Biochemist: What are we starting from?

The target is a gammaproteobacterial STAS/SEC14 domain-containing protein: MLTVEQRDECVTVSVMGELMLDDFREFESVVVSELEEHERVDVLMDLSNMTGFSIDAAWEDLKFSREHDKDFRRIAVITSDQWISWLVWLNGAFSGAQVQTFPEREDAEHWLATAK

The starting design is a 74-residue minibinder: MSEEEKKRIKKIVEIIKKSLKIIEEEAKDLDDALYALLYFMAIAKKNLNLEEIEAVDEEFKKEARRVLEKVEKQ

The two are predicted to dock like this:
Amino acid sequence: MLTVEQRDECVTVSVMGELMLDDFREFESVVVSELEEHERVDVLMDLSNMTGFSIDAAWEDLKFSREHDKDFRRIAVITSDQWISWLVWLNGAFSGAQVQTFPEREDAEHWLATAK
Amino acid sequence: MSEEEKKRIKKIVEIIKKSLKIIEEEAKDLDDALYALLYFMAIAKKNLNLEEIEAVDEEFKKEARRVLEKVEKQ
């Protein structure tokens, strides 16, 4: 279950439960829409309530990151789960974006704001 | 941490090293390596608890980085 919102050049995502392929495709469509108006986008990903991911969703995520390797400026991920940090770490290998995890939303928002 | 927990962590670390070495040796390209790493992570998520994951985190990232760096230079 996933909620997505966009403001300016930032896409904010919140996930509850398992991240499925259909959830990730909703996120993809919002990013593509945002890129129509901006050269690069920031992402705020709240994964604090995510319990896992399907392999299909994770694979699509990696393909999307490689396809859009110059389209992200910064990706801030809110999580305290070490498993999520492994997926986030792996995604960072394929993106020109700066990717960083945070335990709290406020720290993530600050990082995105100060990096501009 | 009990002696039994330490023994289990050490076994998990050995499994990580062996598994990622096989991925390093058998992956033909980056796609192979990435898919294999994702599959390993999904299996580990099902079988390890949070404390075990935390205990092996640095070793996993070290081995995974070695795999990715080798495959990208091929």

Structural biologist: Its second and third helices lie against a largely hydrophobic surface that includes the target's Trp59, Trp83, Trp86 and Trp89. Binder Asp31 and Lys45 form salt bridges with target Arg66 and Asp81, respectively. All structures and outcomes here are computed, not measured.

Biochemist: Would mutating binder Asp31 to Glu be a gain or a loss?

Structural biologist: A predicted loss, so Asp stays. In helix 2, it touches target Trp59 while pairing with Arg66. Glu keeps the charge, but the variant cannot be placed reliably. The extra methylene may spoil the salt bridge's geometry.

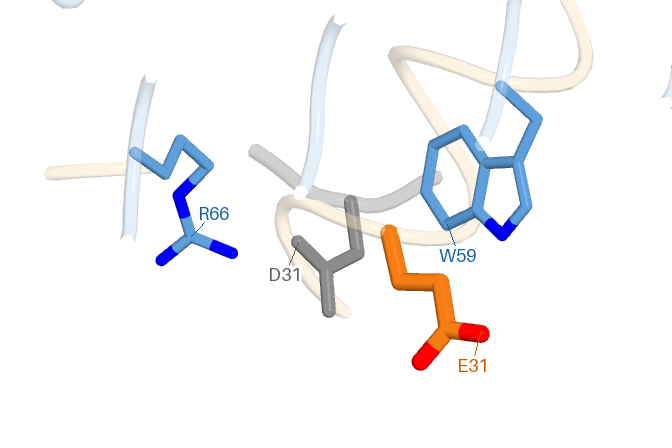
Asp31 to Glu near Trp59 and Arg66, with the old side chain gray, the new orange and target residues blue. Dashes in these pictures mark polar contacts in a single prediction; the text follows the consensus of the predictions, so the two can differ.

Biochemist: Is binder Asp57 to Arg worth synthesizing for tighter binding?

Structural biologist: No, it is predicted to bind far worse, and its position is uncertain. Asp57, in helix 3, hydrogen-bonds to target Trp86. Arg is long, positive and a poor acceptor, so it probably cannot substitute.

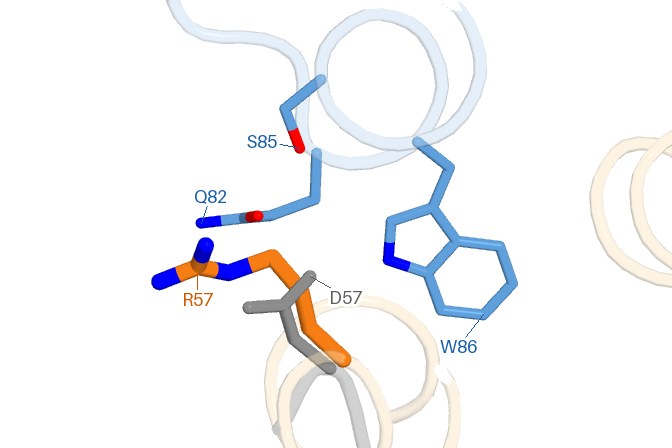
Asp57 to Arg, overlaid on the earlier pose, with target Gln82, Ser85 and Trp86.

Biochemist: True or false: binder Leu50 to Asp weakens binding.

Structural biologist: False, predicted binding improves, and this becomes the working design. Leu50, in helix 3, only grazes target Asp81 and Gln82. The new Asp sits near Asp81's like charge, so the contacts don't explain the gain.

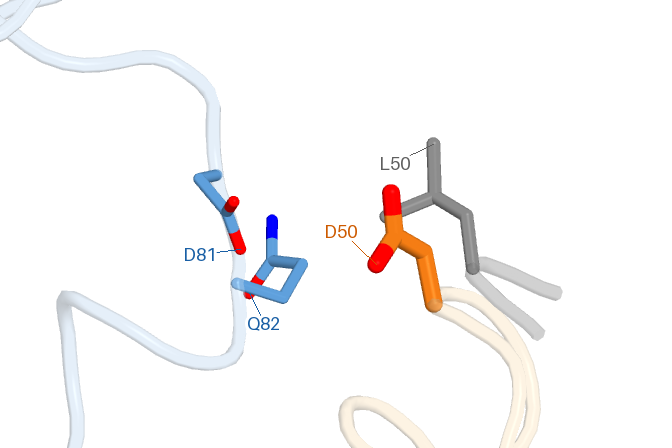
Leu50 to Asp beside target Asp81 and Gln82.

Biochemist: Does binder Arg65 to Glu leave binding better or worse?

Structural biologist: Neither in the prediction, so Arg stays. Both rest against target Trp89 from helix 3, suggesting that charge matters little here.

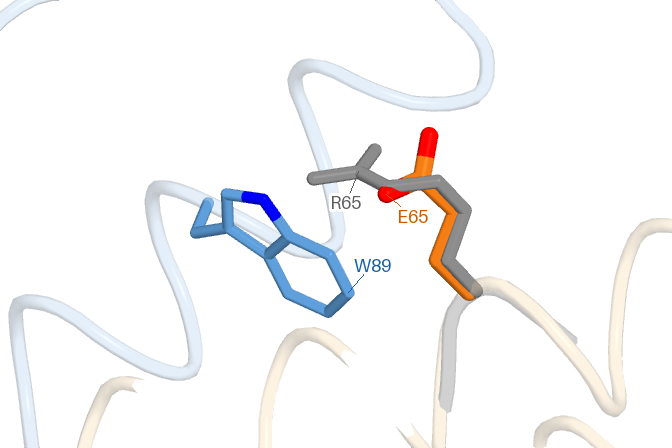
Arg65 to Glu beside target Trp89.

Biochemist: Is binder Met41 to Glu affinity-enhancing, affinity-reducing or neutral?

Structural biologist: Strongly affinity-reducing, as modelled. Met41, in helix 2, nestles against target Trp86 and Leu87, with a backbone hydrogen bond to Trp83. The variant has no dependable placement, plausibly because burying a carboxylate among hydrophobic groups is costly.

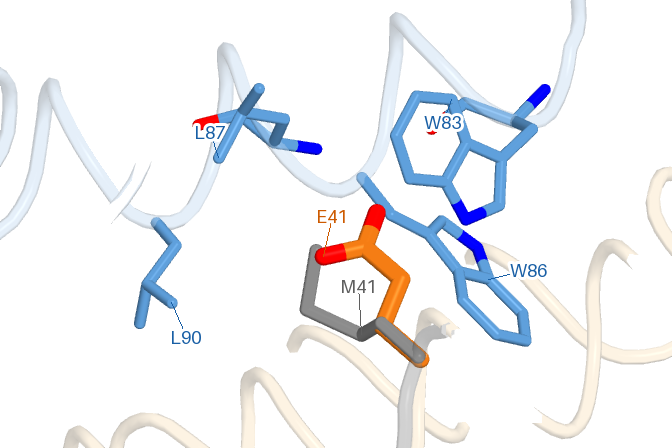
Met41 to Glu, overlaid on the earlier pose, with target Trp83, Trp86, Leu87 and Leu90.

Biochemist: Does binder Ile53 to Val strengthen or weaken the complex?

Structural biologist: It is predicted to do neither, and Ile stays. Both reach target Gln82, Trp83 and Trp86 from helix 3, so Ile's extra carbon seems dispensable.

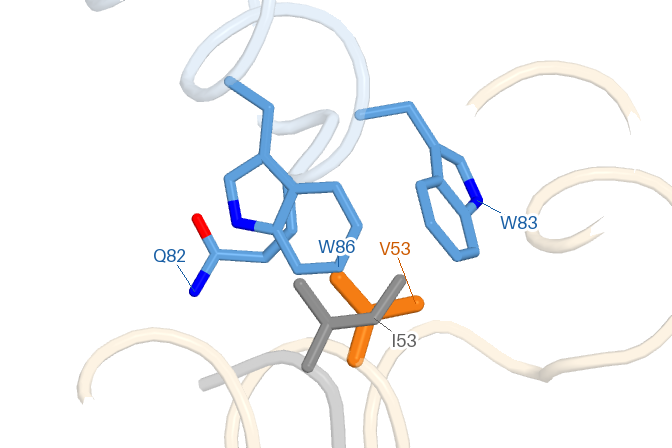
Ile53 to Val against target Gln82, Trp83 and Trp86.

Biochemist: Is binder Asp50 to Gln a gain or a loss?

Structural biologist: Neither, computationally, so we keep Asp. Gln removes the like charge near target Asp81 and leans on Gln82. Since both polar residues do similarly, the earlier gain may reflect losing a poorly buried Leu.

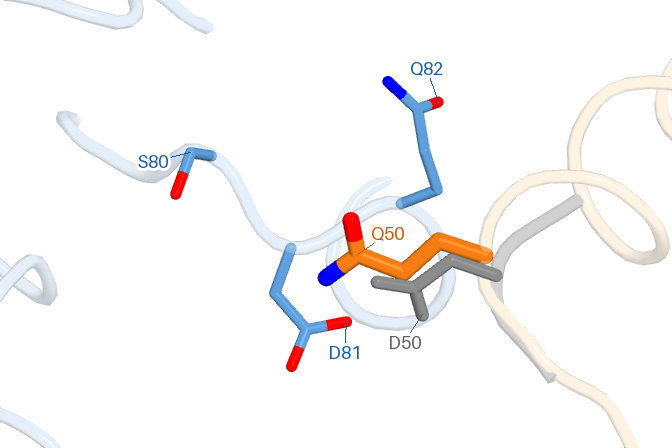
Asp50 to Gln near target Ser80, Asp81 and Gln82.

Biochemist: Would binder Met41 to Tyr be worth making?

Structural biologist: No, expect far weaker binding. Met's fit against target Trp86 and Leu87 gives way to an uncertain arrangement. With Glu also losing, the site seems to need a flexible, nonpolar chain rather than a charge or bulky ring.

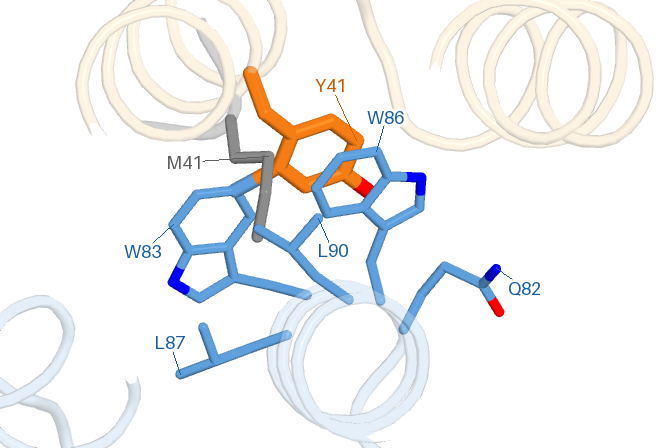
Met41 to Tyr with target Gln82, Trp83, Trp86, Leu87 and Leu90.

Biochemist: True or false: binder Leu30 to Met makes a weaker binder.

Structural biologist: False; predicted binding hardly shifts, and Leu stays. Either one contacts target Arg66 and Phe94 from helix 2, as suits two similarly sized hydrophobic residues.

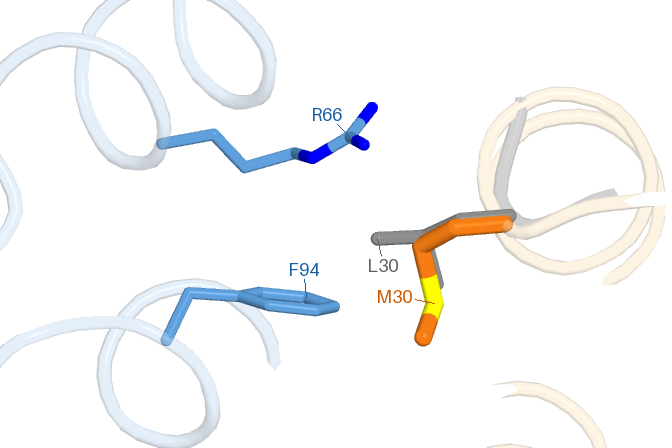
Leu30 to Met beside target Arg66 and Phe94.

Biochemist: Is binding better or worse with binder Ala42 to Phe?

Structural biologist: Better in the prediction, making this the working design. Ala42, in helix 2, scarcely reaches target Trp83. Phe meets Phe53, Ser54, Ile55, Ala58 and Trp83, apparently filling a mostly hydrophobic space that Ala leaves empty.

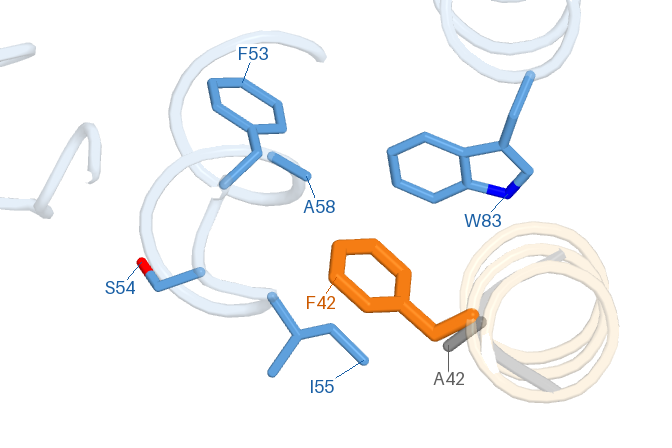
Ala42 to Phe among target Phe53, Ser54, Ile55, Ala58 and Trp83.

Biochemist: How would you classify binder Leu30 to Ile with Lys45 to Pro?

Structural biologist: Affinity-reducing by prediction, so neither is kept. Ile30 loses target Phe94 and only brushes Arg66. Pro45 touches Trp83 and Trp86 but gives up the Asp81 salt bridge, and may distort helix 2. Binder Asp31 also loses Trp59, while Met41 and Phe42 lose their links to Trp83. This variant alone cannot apportion the blame.

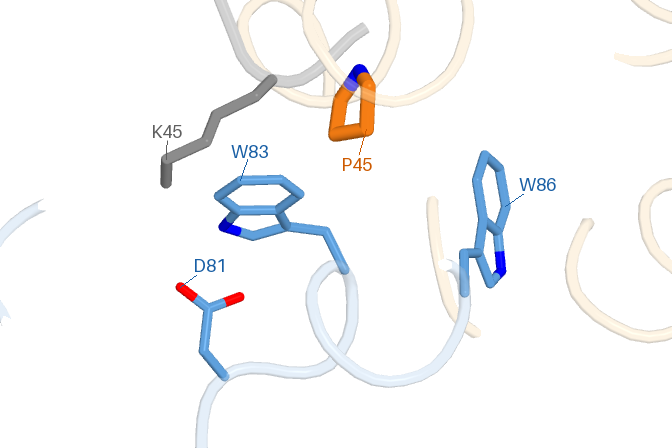
Lys45 to Pro near target Asp81, Trp83 and Trp86.

Biochemist: Do binder Asn49 to Ser and Lys61 to Leu together strengthen or weaken the complex?

Structural biologist: They are predicted to strengthen it, and both join the working design. Loop position 49 makes no lasting target contact either way. In helix 3, Lys61 touches target Trp89, whereas Leu spans Trp86 and Trp89. Binder Asp57 also gains contact with Gln82, and Leu68 with Trp89. A nonpolar chain should suit those rings, though neither mutation is isolated.

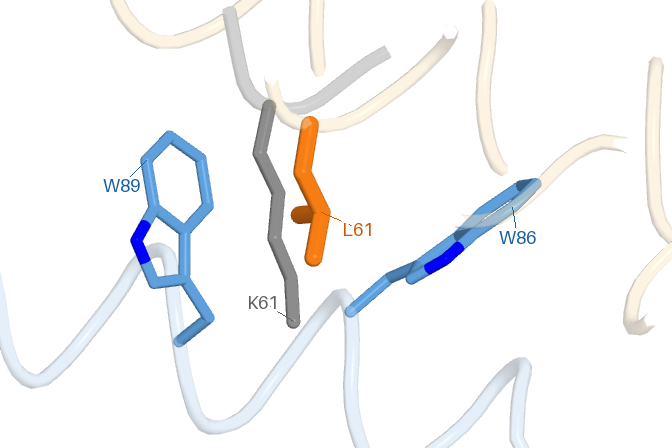
Lys61 to Leu against target Trp86 and Trp89.

Biochemist: Gain or loss for binder Phe42 to Thr with Leu68 to Trp?

Structural biologist: A large predicted loss, so both are dropped. Thr42 only skims target Ile55 and Trp83, probably reopening the space Phe fills. In helix 3, Trp68 trades Leu's contacts with Trp89 and Phe94 for Ala93. Binder Tyr39 picks up Ile55, evidently too little to compensate. Either mutation could contribute.

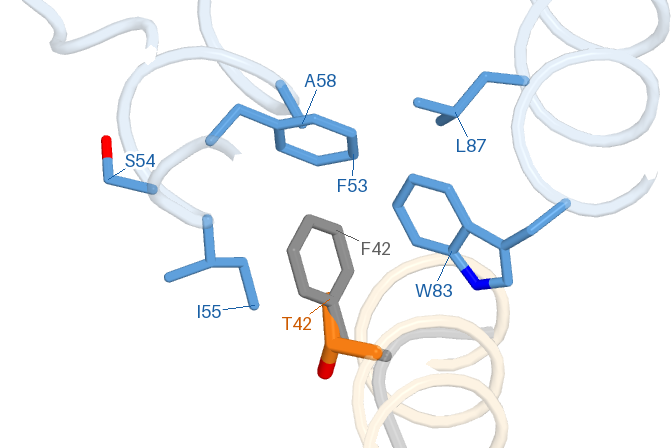
Phe42 to Thr with target Phe53, Ser54, Ile55, Ala58, Trp83 and Leu87.

Biochemist: Is binder Ile53 to Met with Leu61 to Lys worth synthesizing?

Structural biologist: No, modelled binding is worse. Met53 keeps Ile's partners, but Lys61 loses target Trp86. Binder Met41 also loses its contact with Leu90, Asp57 with Gln82, and Leu68 with Trp89. That supports a role for Leu61 without clearing Met53.

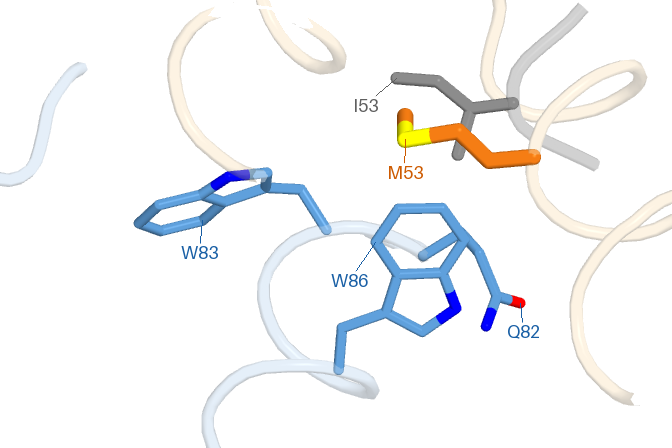
Ile53 to Met against target Gln82, Trp83 and Trp86.

Biochemist: True or false: binder Asp31 to Tyr with Leu68 to Ser weakens binding.

Structural biologist: True, predicted binding falls sharply, and the placement becomes unreliable. Tyr cannot form Asp's salt bridge with target Arg66, and small, polar Ser is unlikely to cover Trp89 and Phe94 as Leu does. Their effects can't be separated, and neither is kept.

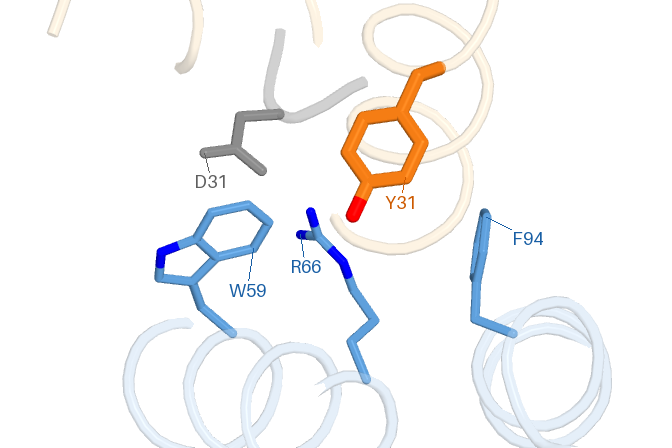
Asp31 to Tyr, overlaid on the earlier pose, with target Trp59, Arg66 and Phe94.

Biochemist: Does binder Leu30 to Ile alone leave binding better or worse?

Structural biologist: About equal in the prediction, so Leu stays. Both contact target Phe94. That points to Pro45 as the likelier problem in the earlier pair, although the working design has since changed.

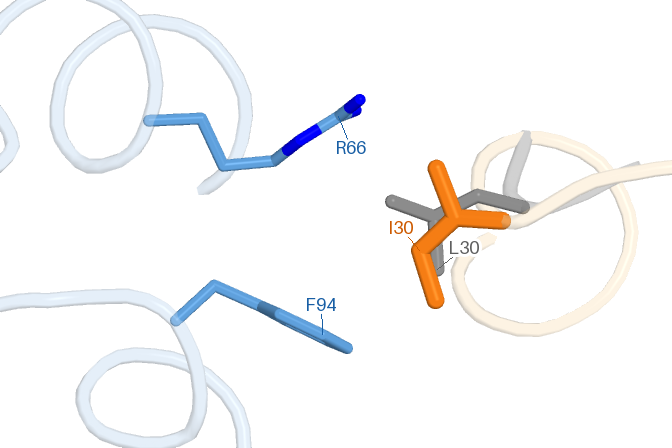
Leu30 to Ile near target Arg66 and Phe94.

Biochemist: Which design comes out best?

Structural biologist: The one carrying Ala42 to Phe, Asn49 to Ser, Leu50 to Asp and Lys61 to Leu. It is predicted to bind far better than the start, with a confidently modelled interface.

Its sequence is: MSEEEKKRIKKIVEIIKKSLKIIEEEAKDLDDALYALLYFMFIAKKNLSDEEIEAVDEEFLKEARRVLEKVEKQ

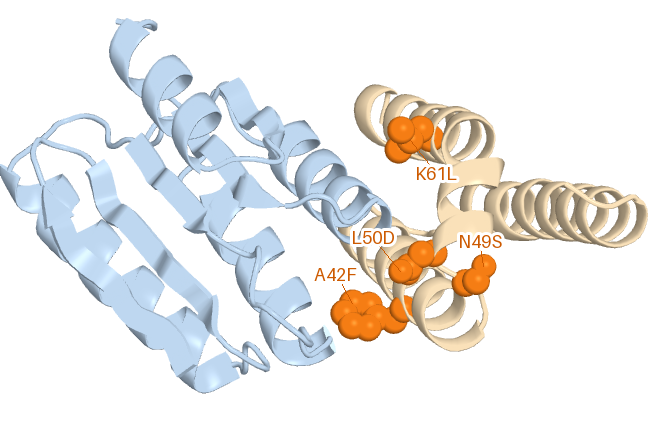
The final complex, with the target pale blue, the binder pale orange and side chains that differ from the start as orange spheres.

Biochemist: So what does this target want from a binder?

Structural biologist: The predictions favor well-fitted hydrophobic side chains on two helices. In binder helix 2, that means flexible Met41 against target Trp86, Leu87 and Leu90, and aromatic Phe42 between Phe53 and Trp83. Binder Leu34, Tyr35 and Leu38 cover target Trp59, though they are never varied. In helix 3, Ile or Val at 53 suits target Trp83 and Trp86, while Leu61 and Leu68 appear to suit Trp89 and its neighbors.

They also favor keeping three polar links: binder Asp31 to target Arg66, Asp57 to Trp86, and probably Lys45 to Asp81. Binder position 50 prefers Asp or Gln over Leu, 30 accepts Leu, Met or Ile, and 65 tolerates either charge. Avoid Glu or Tyr at 41, a longer residue at 31, Arg at 57 and a small residue at 42. On the weaker evidence of paired mutations, also avoid Pro at 45 and Trp or Ser at 68.